Student: Which surface of the target, a DUF1249 domain-containing protein from Halomonadaceae, does this minibinder cover?

The target is: MHRHETSITLNDLIYAVIPNLNSAEKLVFSTLDSLIEEATTPLDILKRTEQRQAFGLEVHRIRINLEHLLNSYRPEVDAILRSEGEHQGPVVEADHHEADAIRSAIDIYQHVCAFQRGERPHPHLNAKSSWQTFIAQTVTAWHQHCLYNVAIGLSGLPV

The starting binder is: SKEELMDKVVELARRLDEEAEGPVLILIGLDEKGEIHINMFFFKDGEPAIYRMLIFPPDESEERVLSTIEKSFRRAEEELRRQ

Structure prediction before any mutation:
Amino acid sequence: MHRHETSITLNDLIYAVIPNLNSAEKLVFSTLDSLIEEATTPLDILKRTEQRQAFGLEVHRIRINLEHLLNSYRPEVDAILRSEGEHQGPVVEADHHEADAIRSAIDIYQHVCAFQRGERPHPHLNAKSSWQTFIAQTVTAWHQHCLYNVAIGLSGLPV
Amino acid sequence: SKEELMDKVVELARRLDEEAEGPVLILIGLDEKGEIHINMFFFKDGEPAIYRMLIFPPDESEERVLSTIEKSFRRAEEELRRQ
């Protein structure tokens, strides 16, 4: 059963999210590089190269925001590393850019895993989401991931 | 006891919503790992403006859970006022 990996401690970021993103990145780049080498037409080469570049930009955006989050917790990161993962770490507080980066990193890894099992087509890139898309994705992930879920304060929403 | 904690988190969130300076949406969750998820959206002029996510480890104390939620909420309201 695939886990919905929206839950994040600082320990999870260091030992799961980031290493899993690294592994997924390697597989996607290796796959795209092979497709570029095997392409027989200039149009296919261009398409695959654009896909590779777009994926690289997405991963770069994710890493910048994850680094920003980790820098906010520098002493706690150092403590977790010294404990060799024995600490769960502190509460993680993230803004919407950082939370989006965490979710995107998890989604990339989950798509790669599903692709390797033959359950999904190869990973694809989505356009940058709006506030409305981000809210909808966050509500959906929360409702699907959490066994207990309560929403408060819907009055005054612009819907 | 976890159920009792979650009831207290909901009670806090209802109070924060009632006291809120503007429209808010607070999503409260507990996952299968025992982690508490708090997602807070703050709205200004009919549009989303600030978001905060808090994820508490399973062994976090009740006092720290409740105080951190309130502190994060109030800090977000301060940021909203400055926009």
């Amino acid at each position: 059963m695939h886990r919905h990996e929206t839950s994040i401690t600082l320990n999870d970021l260091i030992y799961a999210v980031i290493p899993n993103l690294n592994s997924a990145e390697k597989l996607v780049f290796s796959t795209l590089d092979s497709l570029i080498e095997e392409a027989t037409t200039p149009l296919d080469i261009l398409k695959r190269t654009e896909q590779r570049q777009a994926f690289g930009l997405e991963v770069h955006r994710i890493r910048i925001n994850l680094e920003h989050l980790l820098n906010s917790y520098r002493p706690e990161v150092d403590a977790i590393l010294r404990s060799e993962g024995e600490h769960q770490g502190p509460v993680v507080e993230a803004d919407h850019h950082e939370a989006d980066a965490i979710r995107s990193a998890i989604d990339i890894y989950q798509h790669v895993c599903a692709f390797q099992r033959g359950e999904r087509p190869h990973p694809h890139l989505n356009a940058k989401s709006s506030w409305q898309t981000f809210i909808a994705q966050t509500v959906t992930a929360w409702h699907q991931h959490c066994l207990y879920n309560v929403a408060i304060g819907l009055s005054g929403l612009p819907v | 006891s976890k159920e009792e904690l979650m009831d207290k988190v909901v009670e806090l969130a209802r109070r924060l919503d009632e006291e809120a300076e503007g429209p808010v949406l607070i999503l409260i969750g507990l996952d299968e790992k025992g982690e508490i998820h708090i997602n807070m959206f703050f709205f200004k002029d009919g549009e989303p403006a600030i978001y905060r996510m808090l994820i508490f480890p399973p062994d976090e104390s009740e006092e720290r859970v409740l105080s951190t939620i309130e502190k994060s909420f109030r800090r977000a309201e301060e940021e909203l006022r400055r926009q």

Tutor: Its first strand pairs with the target strand from Leu147 to Ile152, and its sheet covers the target helix bearing Trp131, Phe134, Ile135 and Trp142. Every structure and binding outcome here is computed, not measured.

Student: The first step combines L27A and Y51W. Binder Leu27 touches target Val139, Trp142 and Ala151, while binder Tyr51's partners include target Trp131 and Phe134. Do these mutations make a better binder?

Tutor: No, a far worse one is predicted, with no reliable placement. Alanine may leave a cavity or tryptophan may crowd its neighbours; their effects cannot be separated.

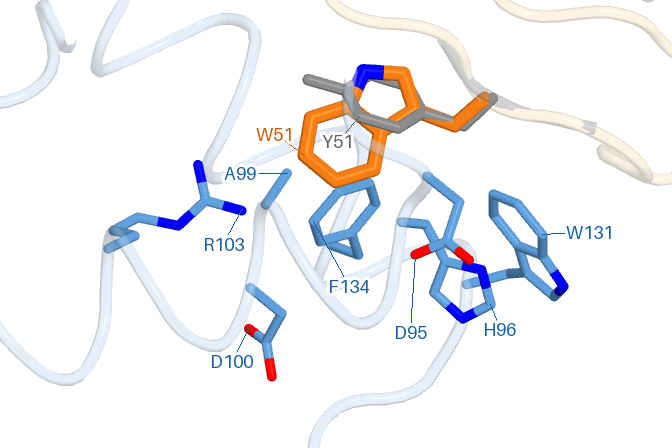
Y51W overlaid on the earlier pose, with the old side chain gray, the new orange, and target residues, including Trp131 and Phe134, blue. Throughout, dashed lines are the polar contacts of just the one model drawn; the text counts only contacts that most of the models share.

Student: Binder Arg14 rests against target Ile152, and binder Leu25 against target Leu154. Does R14E with L25Q bind more tightly?

Tutor: No, predicted binding is weaker and the docking uncertain. Either mutation could make a poorer cover for those nonpolar side chains.

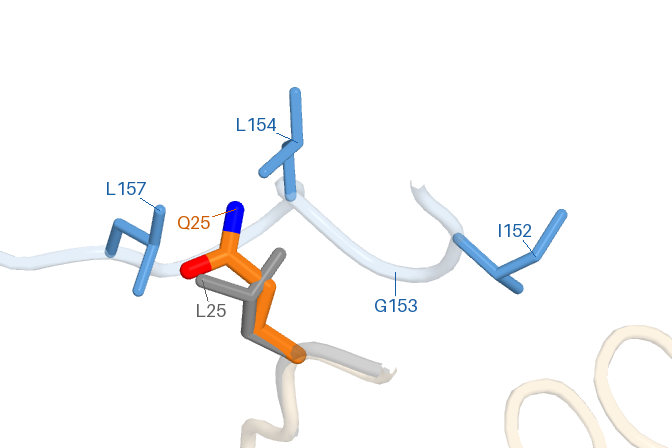
L25Q overlaid on the earlier pose, near target Ile152, Leu154 and Leu157.

Student: Binder Ile28 hydrogen-bonds through its backbone to target Trp142 and Val150. Can I28V out-bind the start?

Tutor: It is predicted to, so it carries forward. Those bonds persist, and binder Tyr51 gains target Thr138. Valine, smaller and well suited to strands, may let the sheet settle.

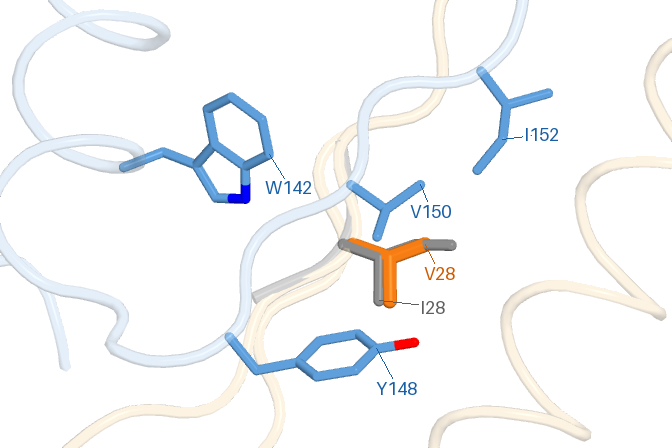
I28V beside target Trp142, Tyr148 and Val150.

Student: Binder Glu35 hydrogen-bonds to target Ser7, near the similarly charged target Asp12. Does E35K gain affinity?

Tutor: No, predicted affinity is about the same, so glutamate stays. Lysine keeps the bond and touches target Thr9, but contacts lost elsewhere may offset any relief from repulsion.

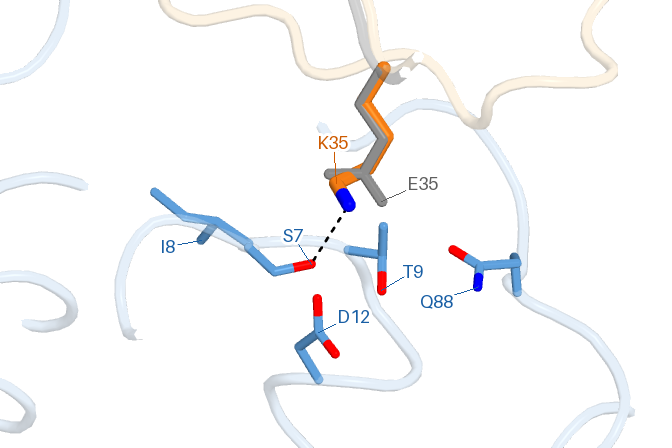
E35K near target Ser7, Thr9 and Asp12.

Student: Does L27Y, replacing the leucine against target Val139, Trp142 and Ala151, improve the binder?

Tutor: No, it is predicted to be far worse, with no dependable binding arrangement. Together with the alanine variant, this suggests a leucine-sized pocket.

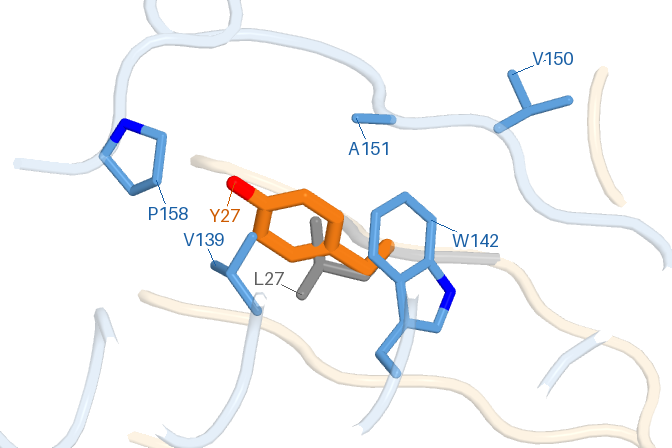
L27Y overlaid on the earlier pose, among target Val139, Trp142 and Ala151.

Student: His37, on the binder's second strand, contacts target Ser7 and Cys146. Does H37F bind more tightly than the best design so far?

Tutor: Yes, far more tightly in the prediction, and it is kept. Phenylalanine lies against target His145 and Cys146, and the binder shifts: its Glu35 forms a salt bridge with target Lys26, and its Tyr51 reaches target Cys113. The repositioning may matter more than the ring itself.

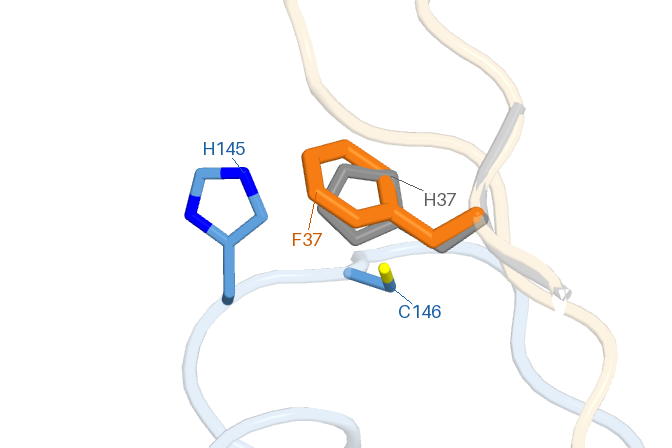
H37F beside target His145 and Cys146, with the old binder overlaid on the new pose.

Student: Asp17, on the binder's first helix, leans on target Ile152. Can D17S out-bind the new design?

Tutor: No, it is predicted to fall far short. Serine only grazes target Ile152 and Gly153, perhaps lacking the reach to cover the strand's end.

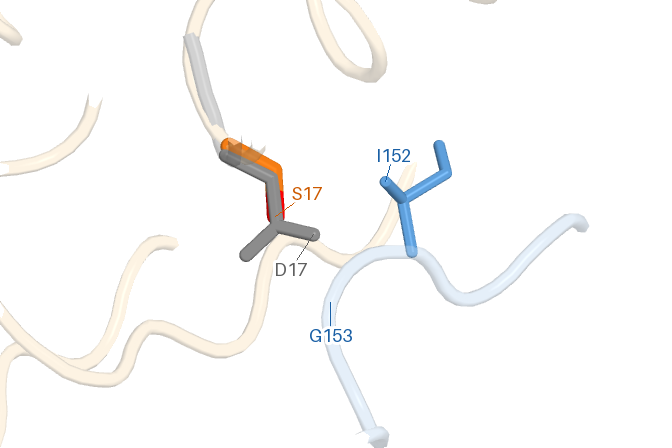
D17S near target Ile152 and Gly153.

Student: Ile55, on the binder's third strand, now touches target Ser23 and Lys26, with a backbone hydrogen bond to that serine. Does I55R raise affinity?

Tutor: No, computed affinity drops sharply, and no convincing placement emerges. Arginine's positive charge may be unwelcome beside target Lys26.

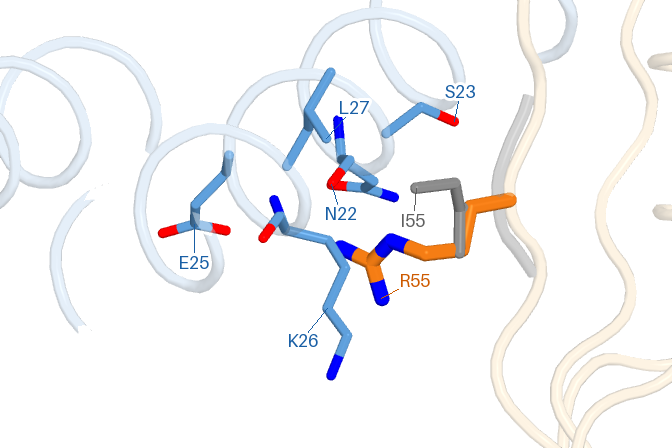
I55R overlaid on the earlier pose, near target Ser23 and Lys26.

Student: Binder Tyr51 contacts target Cys113, Gln116, Trp131 and Phe134. Binder Ser67 touches target Tyr15 and bonds to target Glu84's backbone. Does Y51F with S67E make a better binder?

Tutor: No, a much worse one is predicted. Phenylalanine retains most contacts, but glutamate only skims the serine's partners, and binder Glu63 loses target Tyr15. Repulsion near target Glu84 is plausible, though neither mutation is isolated.

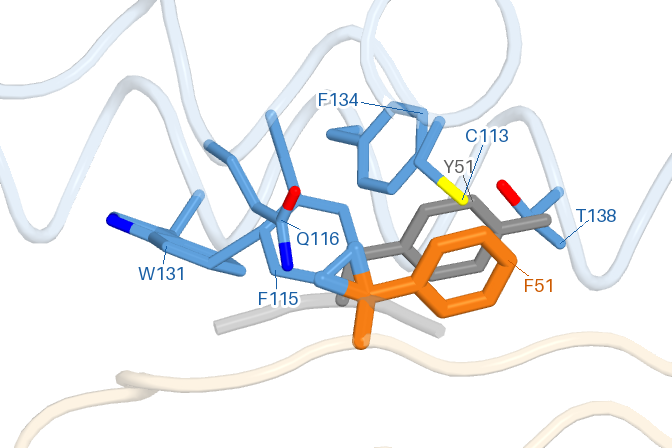
Y51F among target Cys113, Trp131 and Phe134.

Student: Arg64, on the binder's second helix, only brushes target Ile14, Tyr15, Pro19 and Leu81. Does R64E tighten binding?

Tutor: No, modelled binding is far weaker, with the placement unresolved. Such faint contacts don't explain the loss.

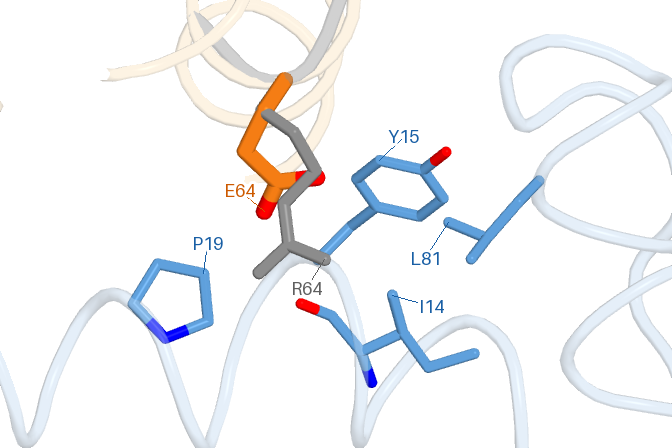
R64E overlaid on the earlier pose, near target Ile14, Tyr15, Pro19 and Leu81.

Student: Binder Met6 touches target Tyr148, and binder Phe37 touches target His145 and Cys146. Can M6Y with F37H out-bind the best design so far?

Tutor: It can, by prediction, and both carry forward. Tyrosine keeps the contact and adds hydrogen bonds to the backbone of target Asn149 and Val150, a possible but unisolated cause. Histidine keeps phenylalanine's partners, so the shifted pose apparently doesn't require phenylalanine.

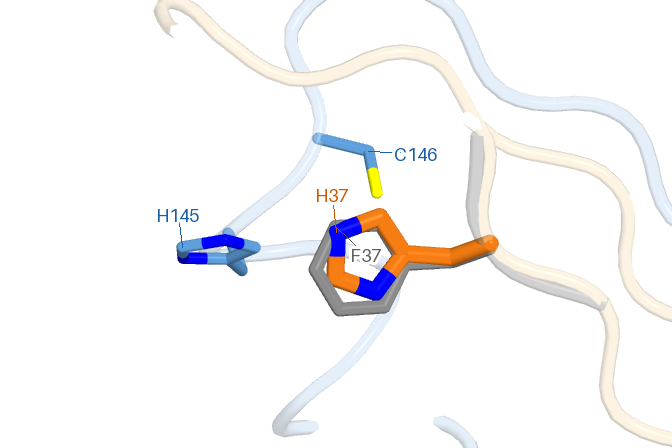
F37H beside target His145 and Cys146.

Student: Binder Glu3 meets target Tyr148, while binder Leu54 hardly reaches target Pro19, Asn20 and Ser23. Does E3K with L54N gain affinity?

Tutor: Yes, predicted affinity improves, and both are kept. Lysine retains the contact, and asparagine hydrogen-bonds to target Asn20 and Ser23. An amide probably suits that polar patch, though lysine may contribute too.

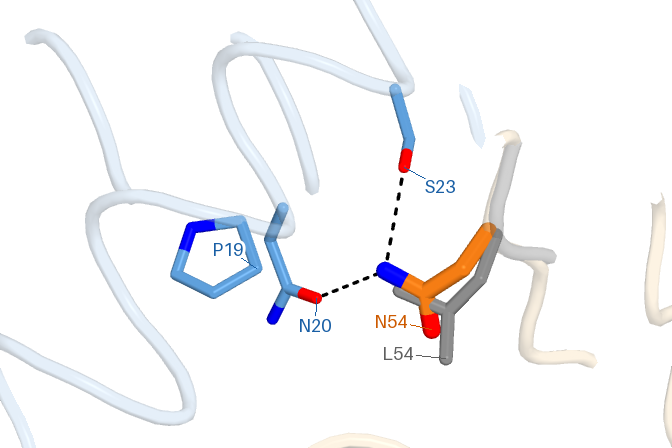
L54N near target Pro19, Asn20 and Ser23.

Student: The next step changes that asparagine and binder Leu30, which touches target Tyr148 and pairs with its strand. Does L30Y with N54Q improve the binder?

Tutor: No, it is predicted to be worse. Both positions keep their hydrogen bonds, but binder Leu25 loses target Leu154, and binder Ser67 its bond to target Glu84. Extra bulk at either position may disturb the fit.

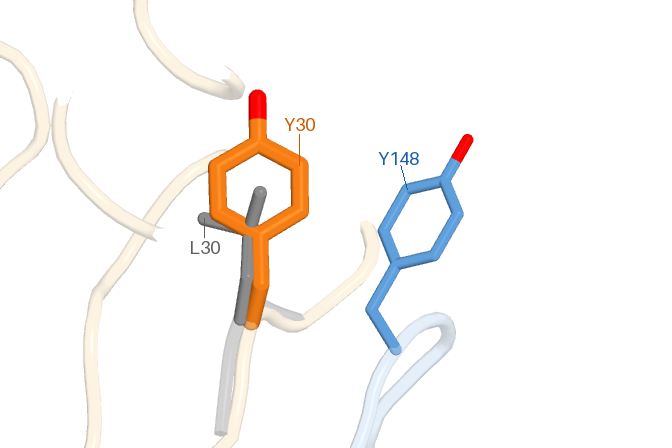
L30Y beside target Tyr148.

Student: Arg52, on the binder's third strand, lies against target Tyr109. Does R52V bind more tightly?

Tutor: No, predicted binding is far weaker. Valine scarcely reaches target Tyr109 and Gln116, and hydrogen bonds to target Trp131 and Asn11 vanish elsewhere. Arginine's length probably matters.

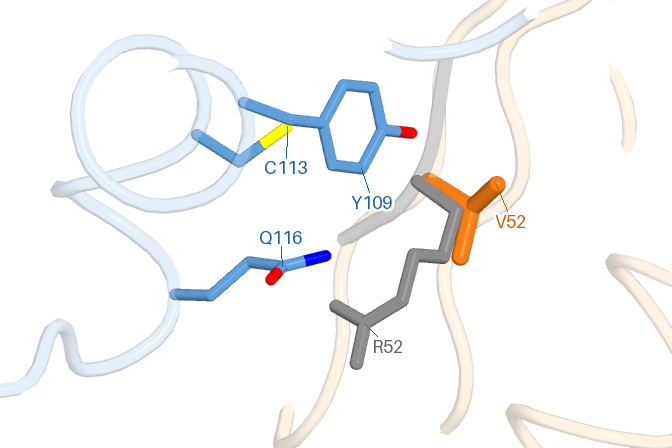
R52V near target Tyr109, Cys113 and Gln116.

Student: Binder Glu32, in a loop, touches target Leu147, and binder Arg64 still grazes target Ile14 and Tyr15. Can E32F with R64Y out-bind the best design so far?

Tutor: No, they tie in the prediction, so neither mutation stays. Tyrosine settles against target Ile14, Tyr15 and Pro19, bonding to the isoleucine's backbone, while phenylalanine loses target Leu147. Gains and losses may cancel.

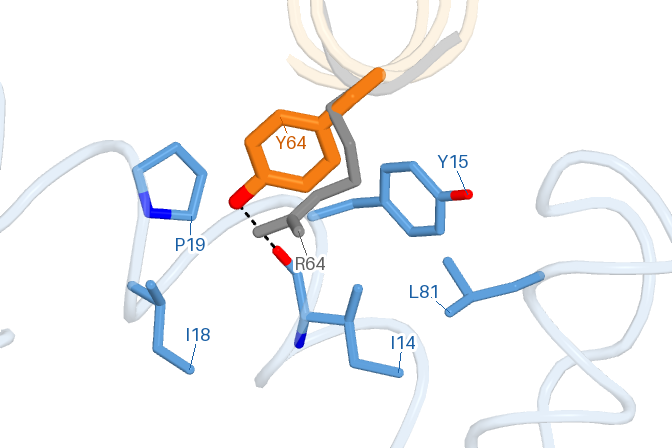
R64Y among target Ile14, Tyr15 and Pro19.

Student: Binder Ile55 still bonds to target Ser23 and rests on target Lys26. Does I55D raise affinity?

Tutor: No, expected affinity falls steeply. Aspartate makes no lasting contact, and binder Glu35 loses its salt bridge. Since both charges fare badly here, nonpolar packing probably counts most.

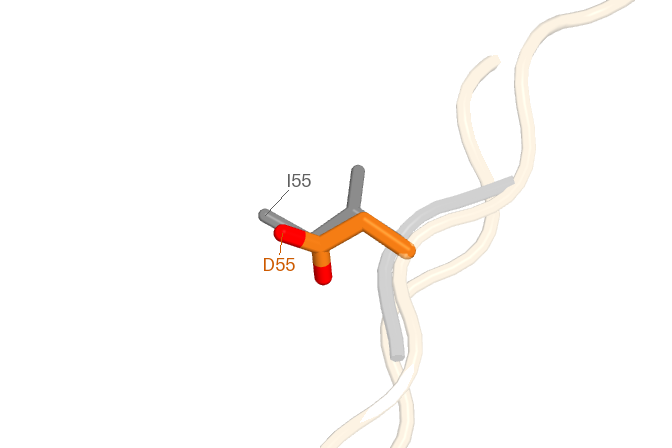
I55D with the old binder overlaid on the new pose, and no target residue close enough to draw.

Student: Which design comes out best overall?

Tutor: The one carrying E3K, M6Y, I28V and L54N, predicted to bind far better than the start, with a confidently modelled interface: SKKELYDKVVELARRLDEEAEGPVLILVGLDEKGEIHINMFFFKDGEPAIYRMNIFPPDESEERVLSTIEKSFRRAEEELRRQ

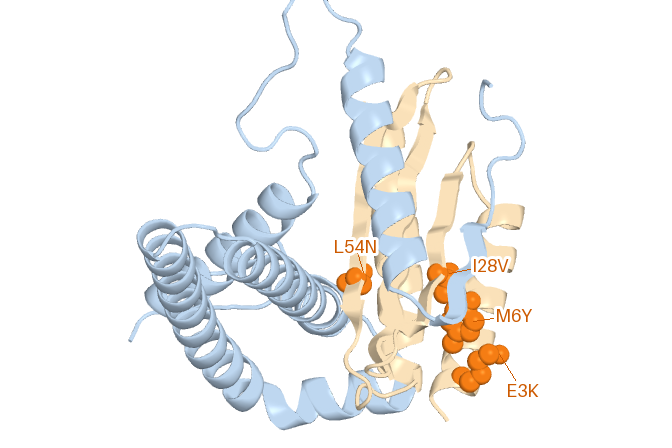
The final complex, with the target pale blue, the binder pale orange, and side chains that differ from the start as orange spheres.

Student: What does this target want from a binder?

Tutor: The predictions favor backbone pairing through binder positions 26, 28 and 30, with leucine at 27 against target Trp142 and compact valine at 28. In the best design, binder Tyr6 and Asp17 cover the target strand, while the binder's aromatic Phe41 and Tyr51 meet target Trp131 and Phe134.

On the binder's third strand, they favor long Arg52 against target Tyr109, nonpolar Ile55 against target Lys26 and, less certainly, polar Asn54 beside target Asn20 and Ser23. They disfavor tyrosine at binder position 27, shorter side chains at 17 and 52, either charge at 55, and glutamate at 64 and possibly 67.